Interviewer: The target is a LuxR family transcriptional regulator from Bacteroidota: MINILIADDHTMFVDGMESILTGESDLVVVGRSYDGPSVIEFLKDHEVDLVLLDVNLPGMNGIEVCKEISLNYANVKVLAISMFNEESFVSEILNNGAKGYILKNTGREELLKAIRTVAKNDSYFSKDVTETIMKSLMNQRKASSKAVSSIPKLSRREKEVLRLIAQEFTTQEIADNLYISLKTVESHRSSLLSKLNARNSVGLVRIALENNLLD

The starting design is a 73-residue minibinder: SKARVEYIRIVMLALIKYIEIQGHYDVAAKVQRLYDNWDGREPDRFVRAVIDQLEKLPGQLRDDLIGLALDLV

Computed backbone of the complex, before any changes:
Amino acid sequence: MINILIADDHTMFVDGMESILTGESDLVVVGRSYDGPSVIEFLKDHEVDLVLLDVNLPGMNGIEVCKEISLNYANVKVLAISMFNEESFVSEILNNGAKGYILKNTGREELLKAIRTVAKNDSYFSKDVTETIMKSLMNQRKASSKAVSSIPKLSRREKEVLRLIAQEFTTQEIADNLYISLKTVESHRSSLLSKLNARNSVGLVRIALENNLLD
Amino acid sequence: SKARVEYIRIVMLALIKYIEIQGHYDVAAKVQRLYDNWDGREPDRFVRAVIDQLEKLPGQLRDDLIGLALDLV
């Protein structure tokens, strides 16, 4: 027997889901909760194997509810359900312990499969949610990769010169500090301006700080 | 840790379904078999075995998915 709590404030949707689940001999709807705090209150006093969780609950959003369950009710599984397939929203709730995510427009067969899969401690995602997860992960990588690939590698000497420029050392002071000629310092300064696409030392320092080049 | 293994499971299930959606059923089936046989131990070894299968994918899809998998190691 899988003890299910339905957490959704849309009464007719909850009625429809309960009707579907009650027809199954292995599933028991043990309650309904209409807001985030009442989910947590219900878990204090009742045995629940799975929470079917609307991610847009009043009072305490689904991400917060899922985090609380993960921290304090480790044996309770969360299957998220939502009207919408938002990239940041899907990623956030899965990072907070949800085992699955389906859309409210899902049919009976997918709903039952998702519930039984998550109850076995396996993950379940609808096709559209899978595409959203993968797009989100790949966009994060591409953005990070593009940021890294757009900044040329600086030599050790260039980094040393850049650090001293950021400390407002003059060209002569840099030369003295690093035991190199003024001509060599100007060569490194020119290389830095070119590589970082900066017009002057203020631009160099700004770009260096934005890209963590002064570590 | 248990949290890291759980995250790897979520990402791998999404990755398998994504490979199927892209039409590479043979590779998806091989990764699914690796996933089904994995007991959660030695996650780095498991992920590297998946990467070996991802190498069979074409072009940008291969590079993108190997990159994602390497982030798990």

Where do they meet?

Designer: The binder's first helix lies along a largely hydrophobic patch that includes target Phe125, Met134, Leu137 and Met138, and its fourth helix reaches target Leu137, Met138 and Arg141. Binder Glu6 and Asp71 form salt bridges with target Lys99 and Arg141, respectively. All structures and binding effects here are computed, with none tested experimentally.

Interviewer: Could Ile10→Met/Ala14→Gln cost the binder some of its grip?

Designer: No, the predicted grip tightens, making this the running best. In the first helix, position 10 trades target Phe125 for Leu94. Ala14 only grazes the target, whereas glutamine rests against its Phe125, Ile133 and Met134 and hydrogen-bonds to Thr130. Binder Leu68 loses target Met138. Either mutation could be behind the gain.

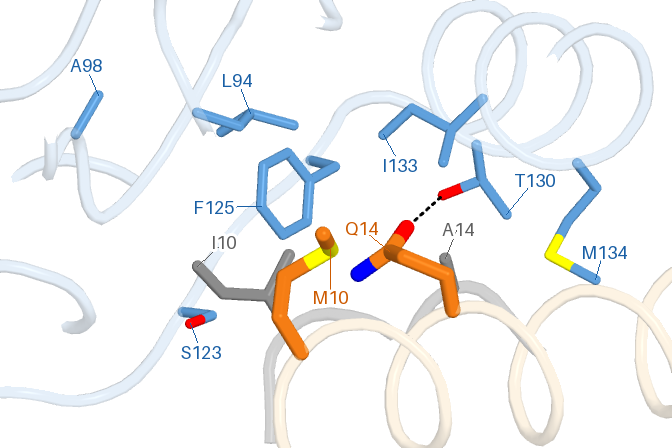
Ile10→Met/Ala14→Gln, with old side chains gray, new ones orange, and target residues including Leu94, Phe125 and Thr130 blue. Dashes in these pictures mark polar contacts in a single prediction; some don't hold up in repeat predictions, and the text doesn't count them.

Interviewer: Might Val11→Ala/Ile21→Thr bind more poorly?

Designer: Yes, far poorer binding is expected, with no reliable bound arrangement. Val11 normally meets target Leu137, and Ile21 lies against target Lys127, Thr130 and Glu131. Shrinking both probably strips too much nonpolar surface from the first helix.

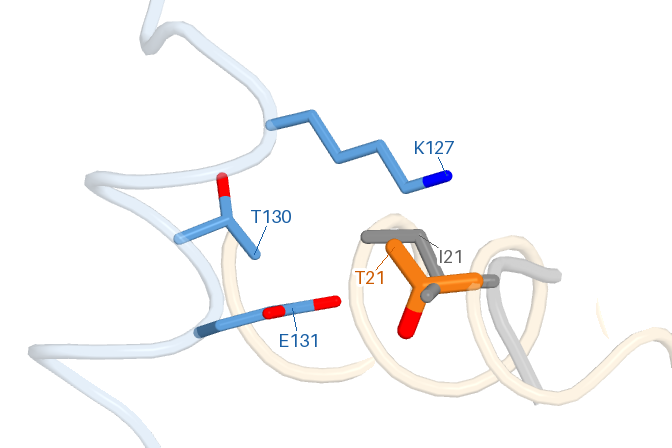
Ile21→Thr beside target Lys127, Thr130 and Glu131.

Interviewer: Is Leu68→Val predicted to improve on the running best?

Designer: Yes, and it is carried forward. This fourth-helix position keeps target Met134 and Leu137 and regains Met138, although binder Gly67 loses its backbone hydrogen bond to target Arg141. The shorter branched side chain may fit this patch more comfortably.

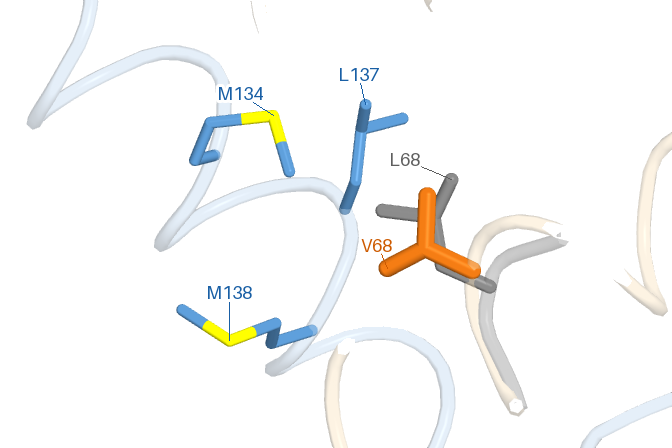
Leu68→Val with target Met134, Leu137 and Met138.

Interviewer: Rate Val11→Ala/Tyr18→Met as a change to binding.

Designer: Very harmful, by prediction: the binder finds no convincing placement. The mutations shorten the side chain facing target Leu137 and remove a ring spanning target Glu131, Met134 and Met138. Either loss could be responsible.

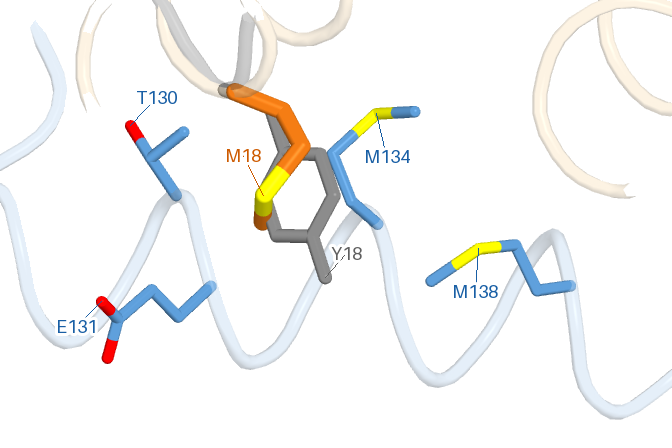
Tyr18→Met near target Glu131, Met134 and Met138.

Interviewer: Will Tyr18→Ile/Asp71→Glu let the binder engage more strongly?

Designer: No, much less strongly in the model, and its position becomes uncertain. Isoleucine may be unable to cover the target methionines as tyrosine's ring does. Asp71, in the fourth helix, only brushes target Arg141 in the running best, but its replacement may contribute too.

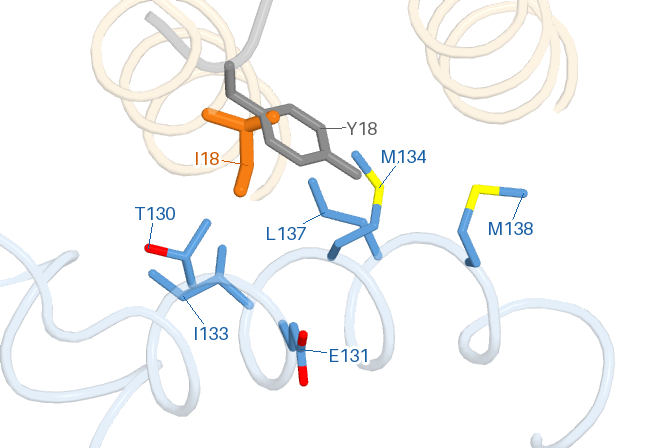
Tyr18→Ile with target Glu131, Met134, Leu137 and Met138.

Interviewer: Could Val73→Gln loosen the grip?

Designer: No, the predicted grip stays about the same, and valine is retained. Neither side chain at the binder's tail touches the target consistently, which probably explains the indifference.

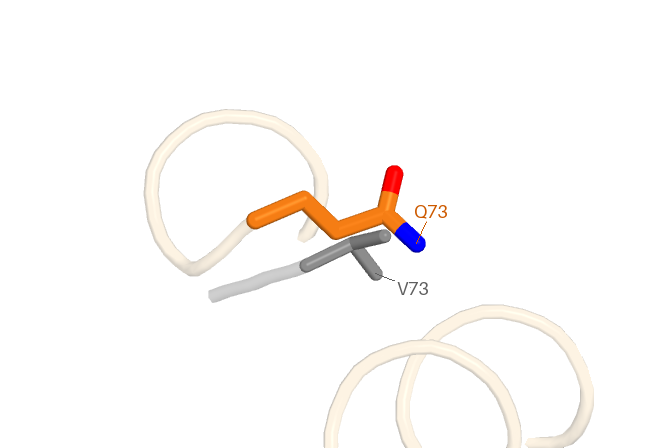
Val73→Gln, with no target residue near enough to draw.

Interviewer: Might the Ile21→Glu mutant bind more poorly?

Designer: Yes, poorer binding is expected. Glutamate keeps contact with target Lys127 but loses Thr130 and Glu131. Despite the nearby lysine, this spot seems to prefer nonpolar bulk, and target Glu131 may repel the added charge.

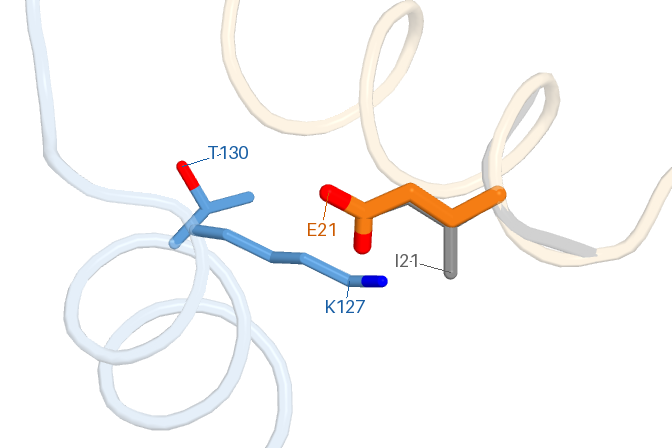
Ile21→Glu beside target Lys127 and Thr130.

Interviewer: Is Tyr18→Glu/Leu70→Asp a predicted improvement?

Designer: No, a large step backward, with no dependable complex. A charge replaces the ring against target Met134 and Met138, probably a poor match. Leu70 has no stable target contact here, though aspartate could unsettle the fourth helix.

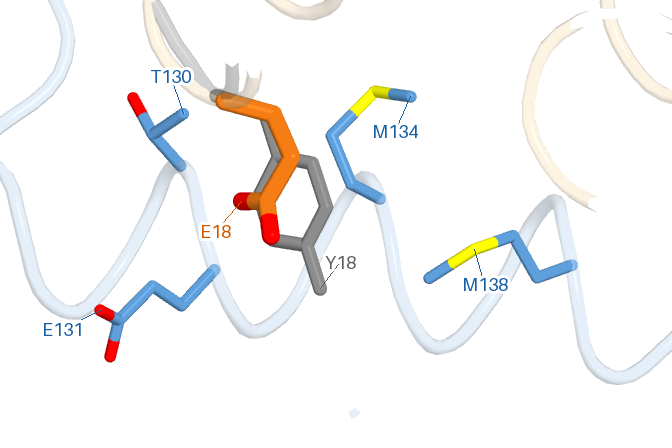
Tyr18→Glu near target Glu131, Met134 and Met138.

Interviewer: How do you rate Gln14→Ala/Leu15→Met?

Designer: Beneficial, the prediction says, and it becomes the running best. Restored Ala14 touches target Phe125 and Met134, giving up Ile133 and the Thr130 hydrogen bond. Met15 meets target Met134 just as leucine does, and binder Gly67 recovers its bond to target Arg141. These contacts don't clearly explain the gain, but glutamine's hydrogen bond appears dispensable.

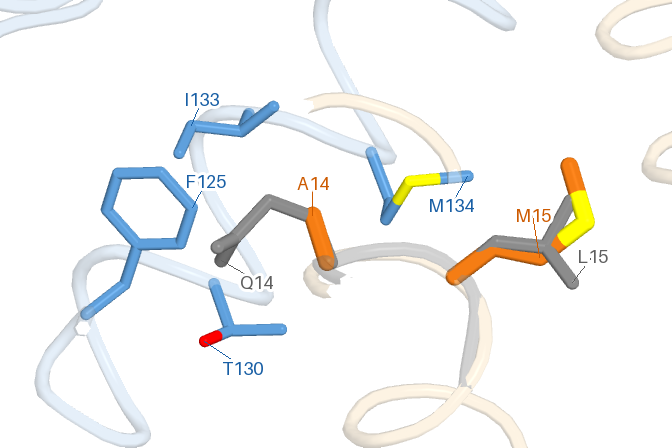
Gln14→Ala/Leu15→Met with target Phe125, Thr130, Ile133 and Met134.

Interviewer: Will Ala14→Gln/Ile21→Val make it engage more strongly?

Designer: No, less strongly as modeled, and the binder shifts. Glutamine regains target Ile133 and the Thr130 hydrogen bond, but valine reaches only target Lys127. Ile21→Glu loses the same contacts, which makes position 21 a plausible culprit.

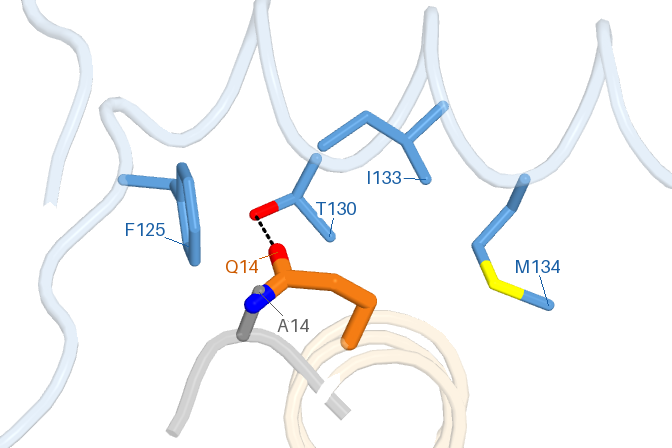
Ala14→Gln among target Phe125, Thr130, Ile133 and Met134.

Interviewer: Could Ala14→Gly/Gly67→Asn cost it some grip?

Designer: Yes, the predicted grip loosens sharply, leaving no clear binding mode. Glycine removes the methyl group against target Phe125 and Met134 and tends to destabilize helices. Asparagine may crowd the place where the binder's backbone bonds to target Arg141.

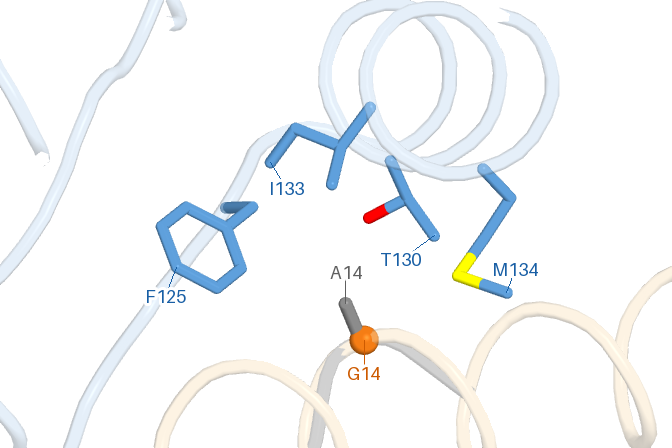
Ala14→Gly facing target Phe125, Thr130, Ile133 and Met134.

Interviewer: Might Ala14→Tyr/Lys17→Asp bind more poorly?

Designer: Yes, it is expected to bind far worse, and cannot be placed reliably. Tyrosine may overfill alanine's space. Lys17 hydrogen-bonds to the backbone of target Phe125 and leans on Thr130, a role that short, negative aspartate is unlikely to fill.

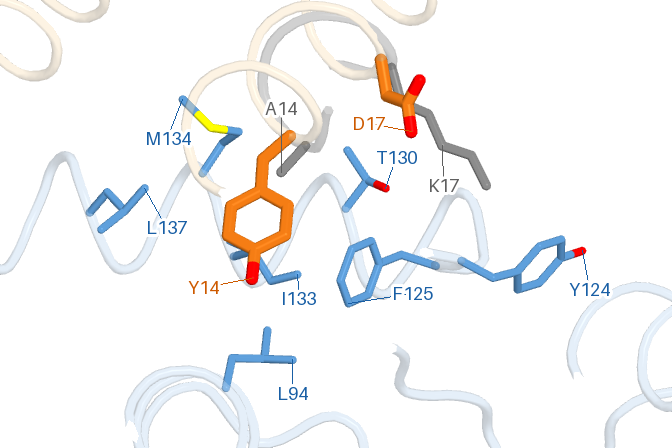
Ala14→Tyr/Lys17→Asp with target residues including Phe125, Thr130 and Met134.

Interviewer: Is Val68→Trp/Val73→Asn predicted to beat the running best?

Designer: No, it falls far behind, without a trustworthy fit. Val68 nestles against target Leu137 and Met138, while Val73 merely skims target Arg157. Since the tail tolerates glutamine, tryptophan's bulk is the likelier problem.

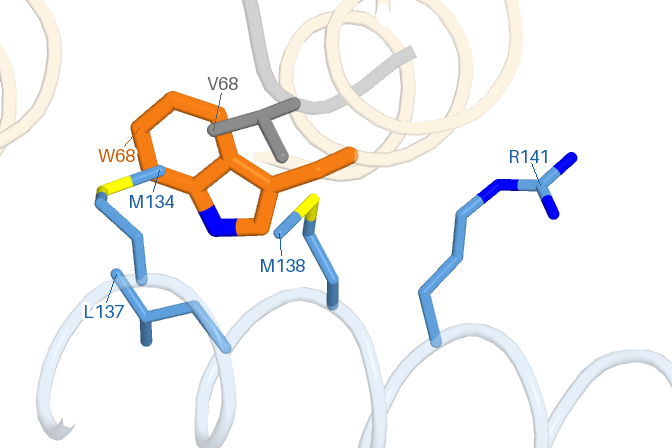
Val68→Trp beside target Met134, Leu137, Met138 and Arg141.

Interviewer: Rate Met15→Trp for binding.

Designer: Very harmful, most likely, and no well-defined complex is predicted. Flexible methionine sits against target Met134, as leucine can. A large, rigid ring system probably has no room there.

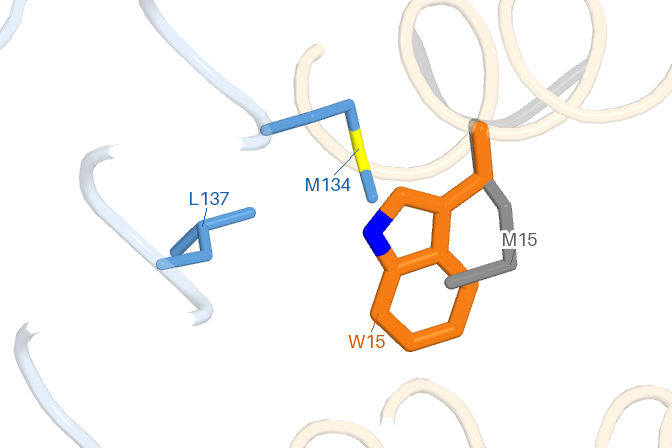
Met15→Trp near target Met134 and Leu137.

Interviewer: Will Asp44→Tyr/Val73→Asp strengthen engagement?

Designer: No, it is expected to engage about as strongly, so the running best stands. Position 44, in the third helix, has no lasting target contact with either side chain, and the tail loses only its faint touch on target Arg157.

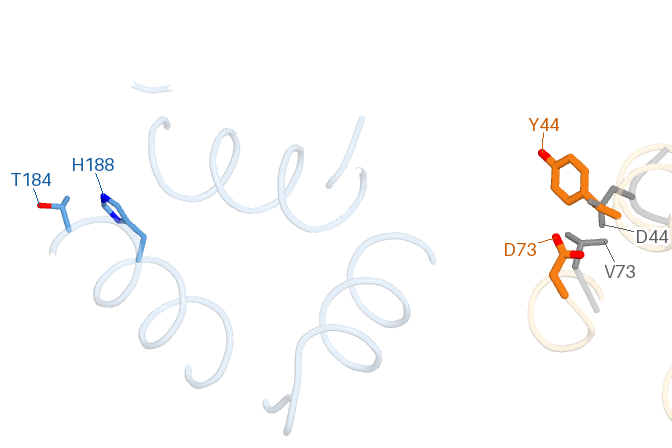
Asp44→Tyr/Val73→Asp with target Thr184 and His188.

Interviewer: Could Met10→Tyr/Val73→Trp weaken the grip?

Designer: Yes, the modeled grip loosens. Met10 now spans target Leu94 and Phe125, whereas tyrosine keeps only Leu94. The binder shifts, and its Ile21 loses target Glu131. Trp73 finds no steady partner, so I suspect the stiffer ring at position 10.

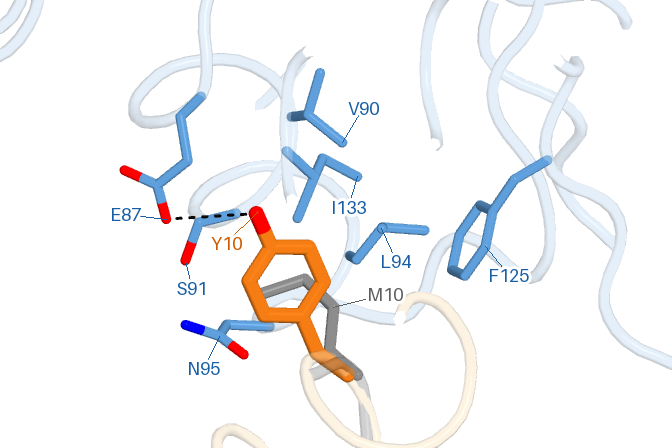
Met10→Tyr among target residues including Leu94, Phe125 and Ile133.

Interviewer: Might Leu13→Val/Arg48→Asp bind more poorly?

Designer: No, it is predicted to bind far better, and both mutations are kept. In the first helix, Val13 retains target Ser123 and adds Phe125. In the third, where Arg48 has no regular partner, aspartate hydrogen-bonds to target Thr184 and to both the backbone and side chain of Ser181. Binder Tyr35 also gains a hydrogen bond to target Asp122, and binder Asp44 a salt bridge to target Arg157. A carboxylate plausibly suits these hydrogen-bond donors and their basic surroundings better than arginine does, though neither mutation is assessed alone.

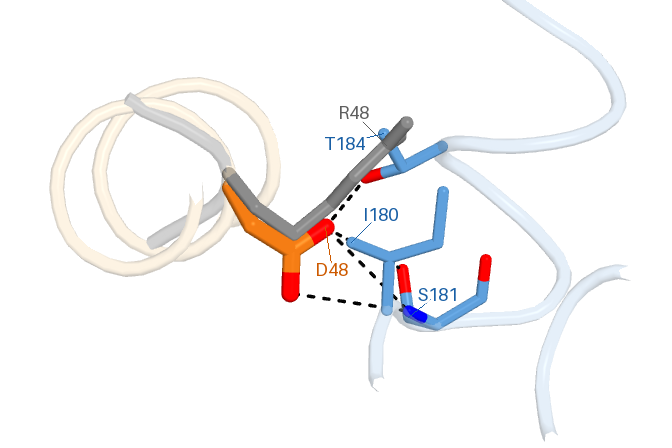
Arg48→Asp beside target Ile180, Ser181 and Thr184.

Interviewer: Which design is best overall?

Designer: That mutant, which is predicted to bind far better than the start and differs from it by Ile10→Met/Leu13→Val/Leu15→Met/Arg48→Asp/Leu68→Val: SKARVEYIRMVMVAMIKYIEIQGHYDVAAKVQRLYDNWDGREPDRFVDAVIDQLEKLPGQLRDDLIGVALDLV

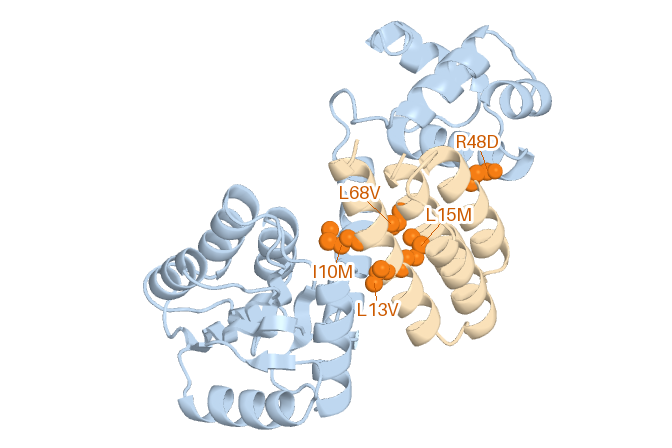
The final complex, with the target pale blue, the binder pale orange and side chains that differ from the start as orange spheres.

Interviewer: What does this target want from a binder?

Designer: The predictions favor a closely fitted hydrophobic center. Binder Met10, Val13 and little Ala14 gather around target Phe125, while binder Val11, Met15, aromatic Tyr18 and compact Val68 cover target Met134, Leu137 and Met138. Binder Ile21 supplies nonpolar bulk across target Lys127, Thr130 and Glu131.

Around that center, they favor complementary polar groups. Binder Lys17 reaches target Glu110 and the Phe125 backbone, binder Tyr35 bonds to target Asp122, and binder Asp48 to target Ser181 and Thr184. Acids at binder positions 6, 44, 64 and 71 pair with target lysines and arginines.

They disfavor tryptophan at binder position 15 and glutamate at 21. Less certainly, because those mutations come in pairs, they argue against large rings at 10, 14 or 68, shrinking Val11, Ala14 or Ile21, and replacing Lys17, Tyr18 or Gly67. Position 73 appears to matter little.